A tryptophan sits in a loop of our target, a FAS1 domain-containing protein from Dothideomycetes, beside a helical surface of hydrophobic and charged side chains. We approach this site with a 63-residue minibinder. Every structure and binding effect you will meet is computed, not measured.

Here is the target: MAPTGDASSGIIISDVIGRAQNIAIFSGLTRDIDAVSGRLEDASQNATVLAPDNSVMKSLKRKPWEDPEDYDQLGAQAYEGSSGSDRAHSNLERFVKSHIVPDSPWEEGKKVKTLAGNEIWWESKNGQKMIQPGDIEVKSIADKVANGEIWMLGGSLS

And here is the starting binder: QTLSPKFSKFKVALKFVQDFYEEFIEEERFFAKTGDDGGIEDLKEAFEILESWFKDELEDLLQ

This is the structural model for those sequences.
């Protein structure tokens, strides 16, 4: 048997996440979150990236840097000043982290916590991978690389 | 009057649109050179979405 030299050998998530144009918005957000980008660049740390596609990002009820609870507690000025800047960035960071599972491969039914601390699992329904809670469709597995996988979602986990 | 860029939402939207536009230009130039149009329509759609986010934040700032 000849030695394996397939194209995925040594390739990691950070090498490929920027090339999938149908998740370009989400992949761009990961670059600005050091804890996420650092993990995806690290061959010794596994991840399953649950990437909403661009159409999902378009349909979000609020921007990733917004949290309705901030408006409820602080009013219309929730994102003013330096503390408002920190809050918006923290919300964005939490949005991105809620889509990163620090586990790969990720087996059906296995409950995991995202980098944001949310507990999720997936199950097959009629041959379709569905992330729970919320029945979030996995449209495809876009890439499988040395330190993990990129799954394209038809919905948002946040 | 000139707008103050101190609102965090506006600054986040502006920075992200600017960074994405730079990537869009690089990809468009690649497609123009090679004739390979894979993914360019997805990138155009993504840019339009981000422009809409920026416009929303600008309108909020001006109100």

That tryptophan is W65. The binder meets it with K9, V12 and A13 from its first helix and W53 and E57 from its second, while F16, A46, I49, L50 and W53 gather around the target's I25. This design is the current lead.

We begin with F7L and A46L, and predicted binding worsens. No reliable pose emerges. Binder F7 has no steady contact, but A46 rests against target I25, where leucine may be too bulky.

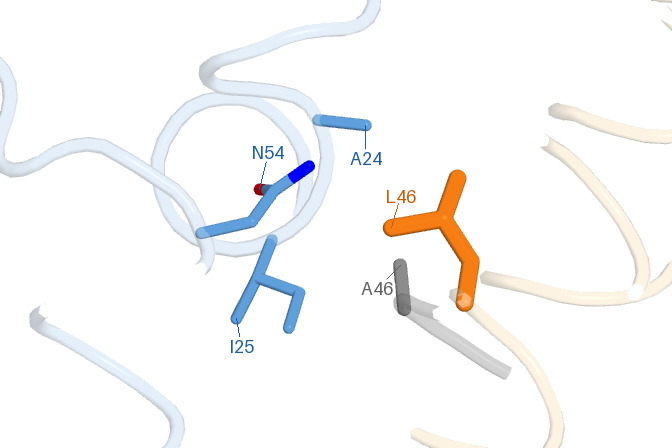
A46L near target A24, I25 and N54, with the old side chain gray, the new one orange and target residues blue. In every panel, a dashed line is a polar contact in that particular model; the text counts only contacts that most of the models share.

Our model estimates that S8Y with E57K diminishes binding. The lead's S8 hydrogen-bonds to the backbone of target Y79, and its E57 to target W65. Either bond could be at stake, but the variant's placement is uncertain.

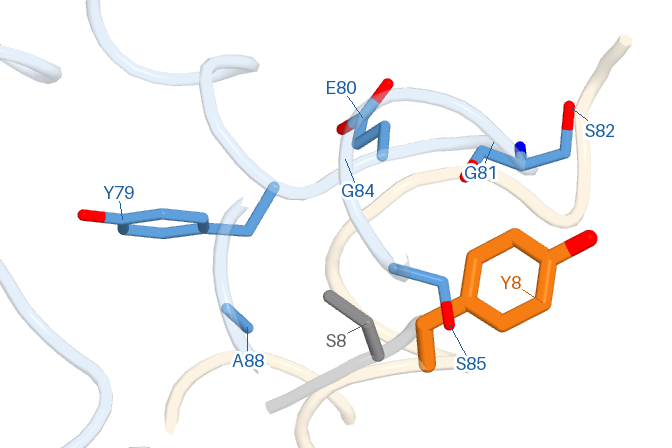
S8Y laid onto the earlier pose, near target Y79, S85 and A88.

With D42Q and I49D, the binder is expected to bind far less readily. Its D42 normally touches target Q21 and N22, and I49 lies against I25, N54 and K58. No pose is dependable, though a charge beside hydrophobic I25 is plausibly costly.

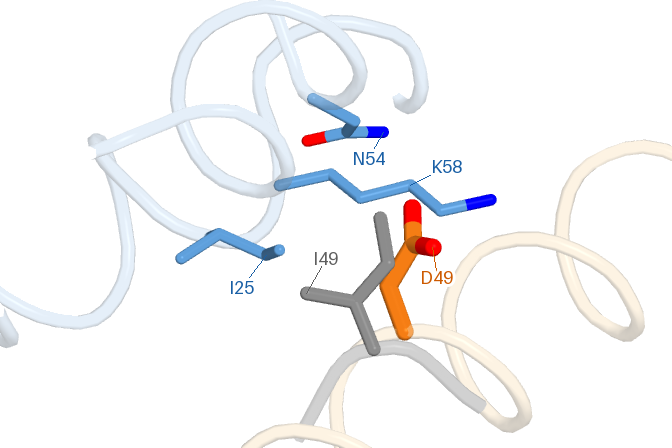
I49D laid onto the earlier pose, near target I25, N54 and K58.

Next is the L50F and E57R design. Predicted verdict: a greatly impaired binder, with no trustworthy pose. Phenylalanine may crowd target I25, which leucine contacts. Arginine removes a like charge near target E66, but may sacrifice the hydrogen bond to W65.

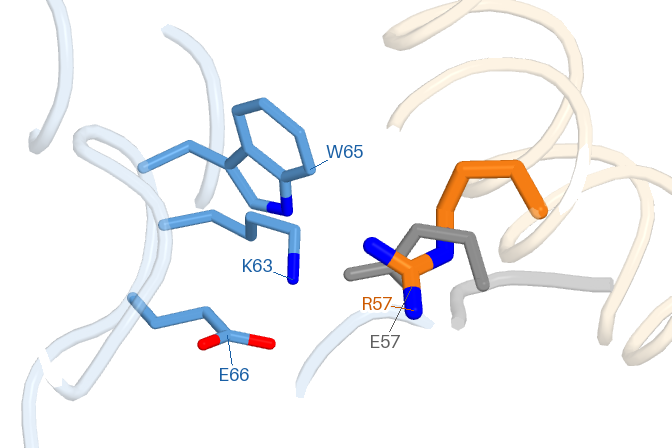
E57R near target K63, W65 and E66.

For P5F and K9R, the model gives greatly improved binding. Proline has no steady contact, whereas phenylalanine reaches target D67, R87 and A88. Arginine stays against target W65 and E66 and adds A88, giving up lysine's salt bridge to E66 and contacts with Y71 and Y79. Binder F16 also shifts from target I25 and G28 toward D32. The added aromatic surface may help, although neither replacement is tested alone. Both enter the current lead.

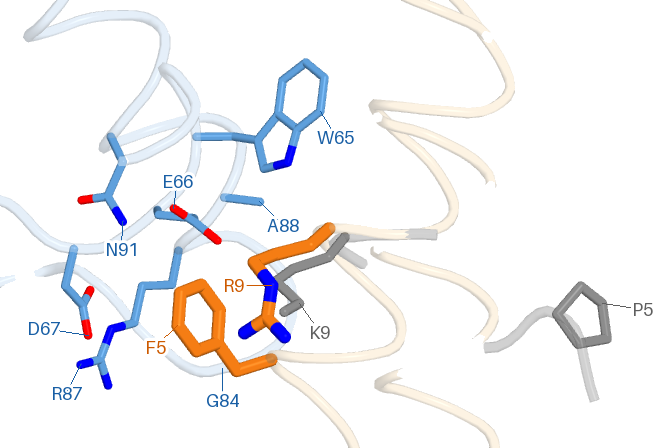
P5F and K9R near target W65, E66, D67, R87 and A88.

Now take T2S and I49T, where predicted binding holds. Serine only grazes target G84, and threonine keeps isoleucine's contacts with target I25 and K58 while losing N54. A smaller, uncharged branched residue seems acceptable here. The lead stays.

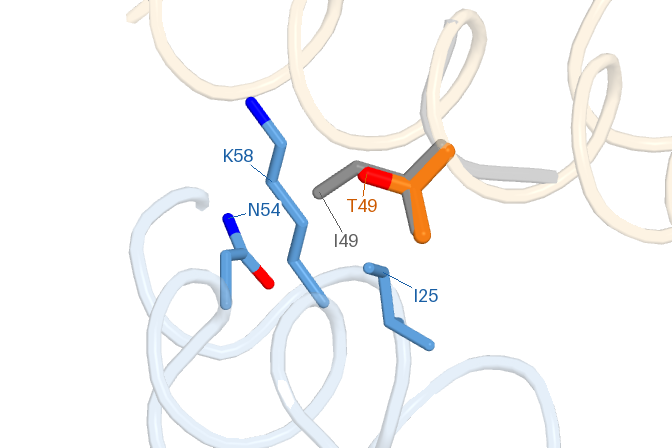
I49T near target I25, N54 and K58.

We estimate that F5M with L50A leaves binding about the same. Methionine retains only target R87 from the ring's contacts, and alanine, like leucine here, just brushes target I25. Binder V12 gains target A88 and H89, perhaps compensating. Neither replacement is kept.

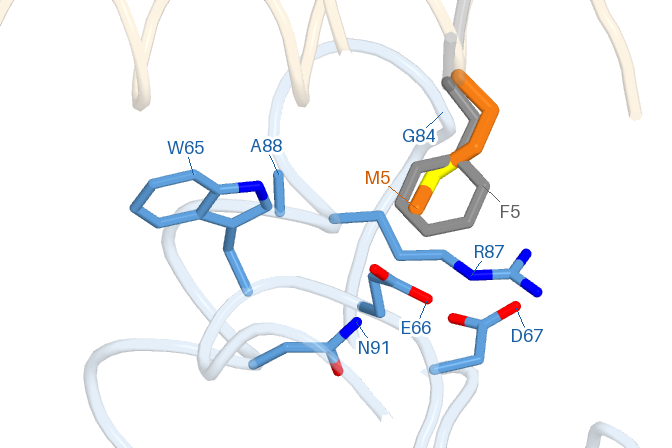
F5M near target D67, R87 and A88.

Given G39A and L43T, the binder should, by prediction, bind much as before. Alanine sits more fully against target Q21 than glycine does, and threonine exchanges leucine's packing for a hydrogen bond to that glutamine. This edge seems tolerant, and the lead is unchanged.

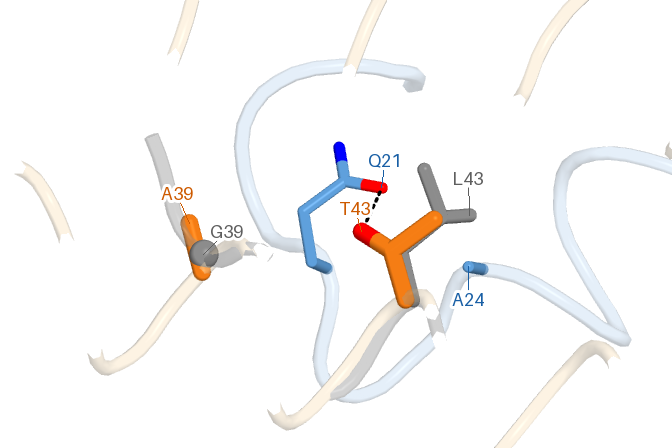
G39A and L43T near target Q21 and A24.

Consider the F24Y and I49T design. Computed verdict: an improved binder. Neither ring at binder position 24 has a steady target contact, and threonine again keeps target I25 and K58. Binder E57 gains a salt bridge with target K63. Since I49T made little difference alongside T2S, tyrosine may help indirectly, but its contacts do not explain how. Both replacements join the current lead.

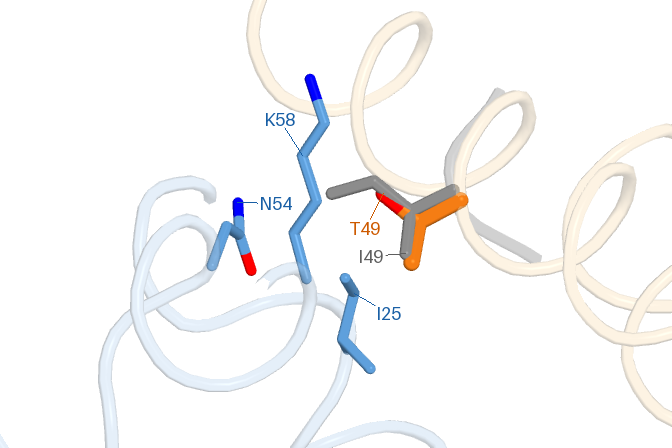
I49T, here paired with F24Y, near target I25, N54 and K58.

For S8G and E23L, the model returns severely impaired binding and no reliable pose. Glycine lacks the hydroxyl that can bond to the backbone of target S85 and A88, and it can loosen a helix. Leucine cannot reproduce glutamate's salt bridge with target R31.

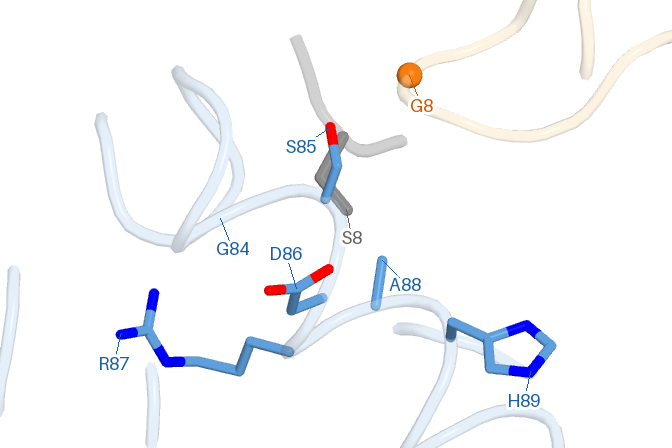
S8G near target S85 and A88.

Turning to V12I and E27D, predicted binding worsens sharply. Isoleucine keeps target W65 and adds A88 and H89, while binder position 27 remains out of steady contact. But binder S8 loses its bond to target A88, and R9 leaves E66. The larger residue may displace its neighbors.

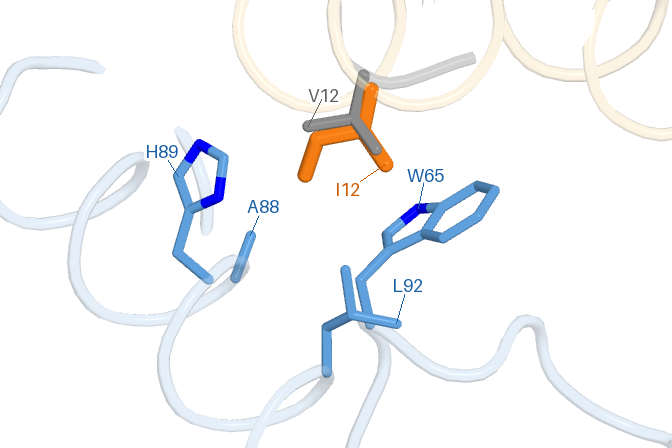
V12I near target W65, A88 and H89.

Our model estimates that F16Y with F20W greatly diminishes binding. Tyrosine keeps target L29, W65 and L92 and hydrogen-bonds to D32, but tryptophan loses phenylalanine's seat on target A24, I25 and G28. The pose shifts, suggesting that the larger rings fit poorly.

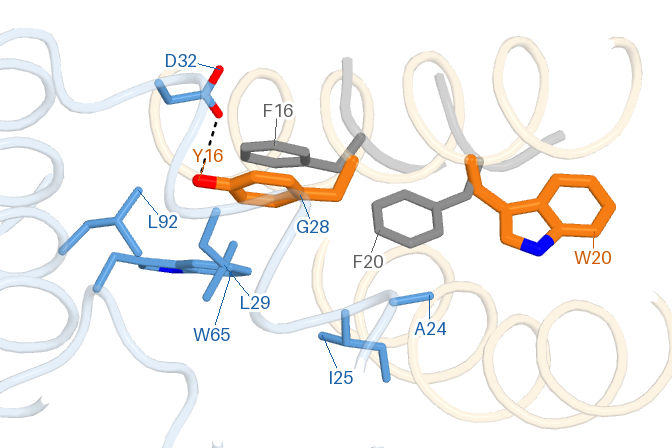
F16Y and F20W near target A24, I25, G28, L29, D32 and W65.

Carrying F20W and L50D, the binder is predicted to bind far less readily. It adopts a different pose, with neither new residue steadily touching the target. Both original residues contact target I25, which probably suits neither extra bulk nor charge.

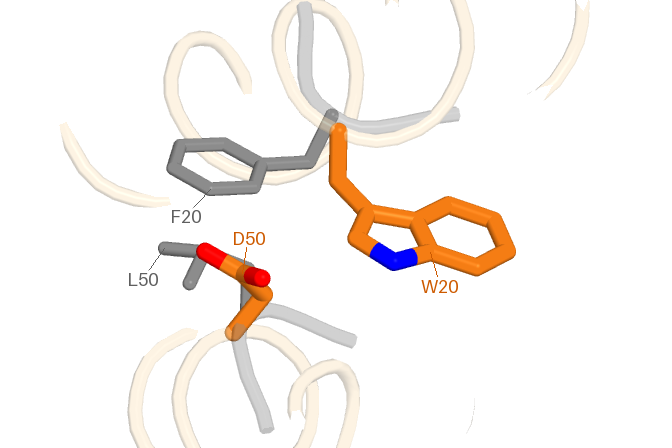
F20W and L50D with the old binder laid onto the new pose, and no target residue near enough to draw.

Here is the R9F and F20L design. Predicted verdict: a much poorer binder. Phenylalanine keeps arginine's partners and adds target Y79, but leucine merely skims target A24, losing I25 and G28. Binder F5 also leaves target D67 and R87. Position 20 may need a flat ring of phenylalanine's size.

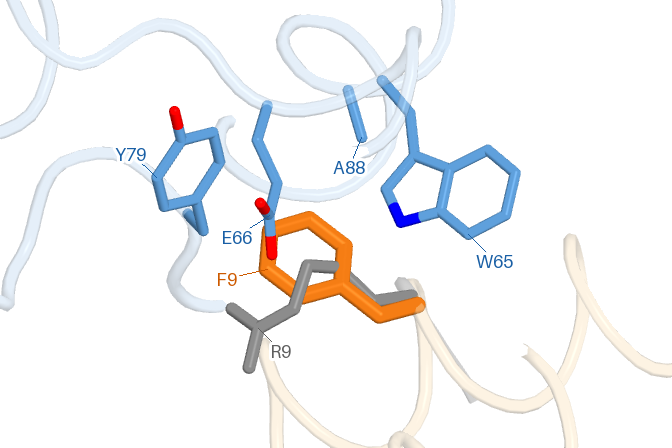
R9F near target W65, E66, Y79 and A88.

For F16E and G39N, modelled binding is strongly impaired. Asparagine makes fuller contact with target Q21 than glycine does. Glutamate, however, keeps L29 but loses target W65 and L92, and brings negative charge close to D32, the likelier problem.

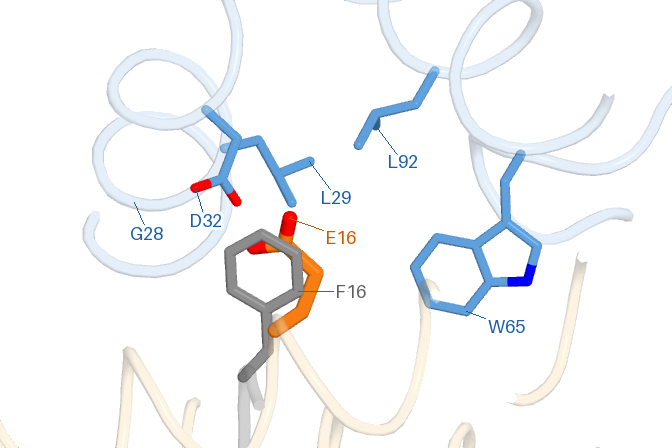
F16E near target L29, D32, W65 and L92.

With S4Q and F16I, predicted binding worsens. Glutamine gives up serine's contact with target G84 and only grazes S85. Isoleucine holds target L29 and W65 but misses D32 and L92, so hydrophobicity without the ring's reach may be insufficient.

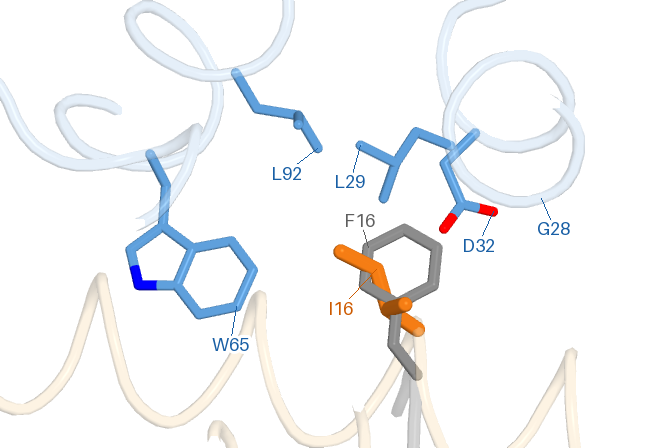
F16I near target L29, D32, W65 and L92.

We estimate that S8L with F16N sharply diminishes binding. The pose is unresolved, so we reason from chemistry. Leucine has no hydroxyl for the target's backbone, and asparagine offers little to its hydrophobic L29, W65 and L92.

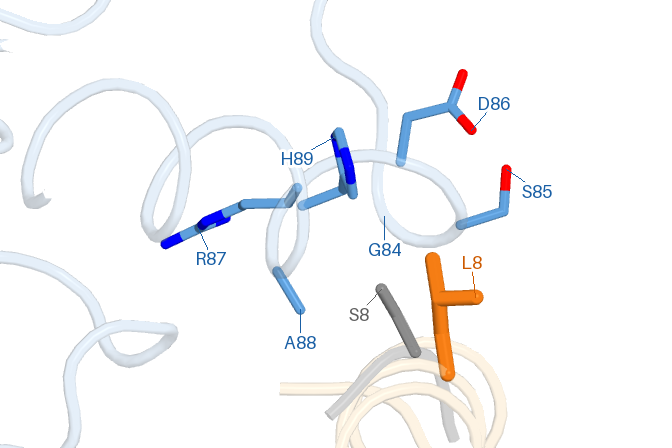
S8L laid onto the earlier pose, near target S85, A88 and H89.

Bearing S8Y and E23Y, the binder is expected to bind far less readily. Y8 touches target S85, A88 and H89 but loses serine's backbone hydrogen bonds. Y23 trades the salt bridge with target R31 for a hydrogen bond to the backbone of G18. The new contacts apparently fail to repay the losses.

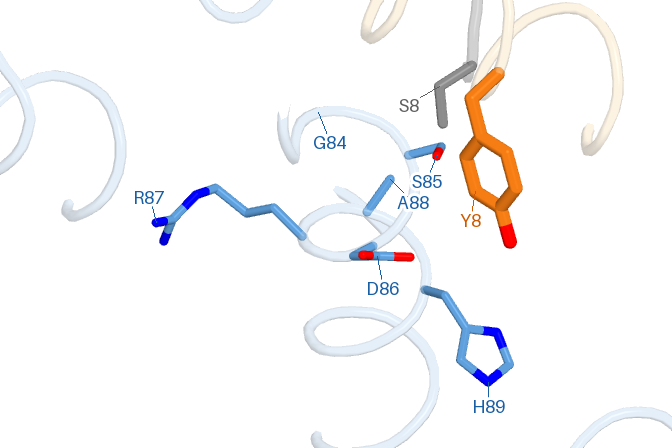
S8Y near target S85, A88 and H89.

Our best design therefore carries P5F, K9R, F24Y and I49T. It has a confidently modelled interface and is predicted to bind far better than the start.

Here is its sequence: QTLSFKFSRFKVALKFVQDFYEEYIEEERFFAKTGDDGGIEDLKEAFETLESWFKDELEDLLQ

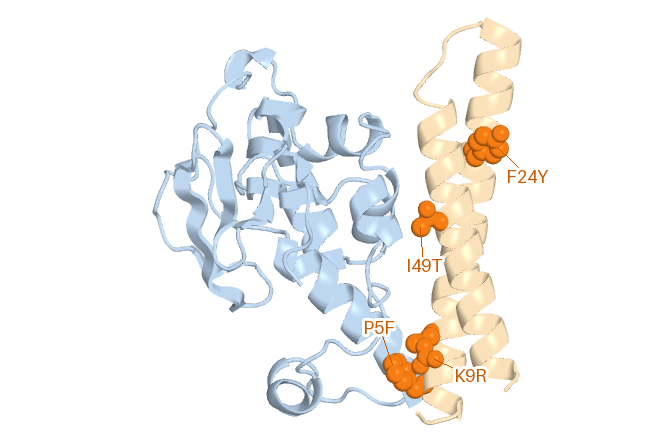
The final complex, with the target pale blue, the binder pale orange and side chains that differ from the start as orange spheres.

So what does this target want? Because replacements come in pairs, we are inferring each preference. The predictions favor a hydrophobic center, with binder F16 against target L29, W65 and L92, F20 over A24, I25 and G28, and V12, A13 and W53 around W65. Near target I25, they favor small A46 and uncharged residues at 49 and 50.

Around that center, they favor a large nonpolar side chain at binder position 5 together with R9, and a small hydroxyl at 8 for the target's backbone. They also favor keeping E23 opposite target R31 and E57 beside K63 and W65, while Y24 with T49 helps for less evident reasons. What they suggest avoiding is extra bulk at 12 or 20, acids facing the hydrophobic center, and any exchange of S8 or the two central phenylalanines, even for residues that make new contacts.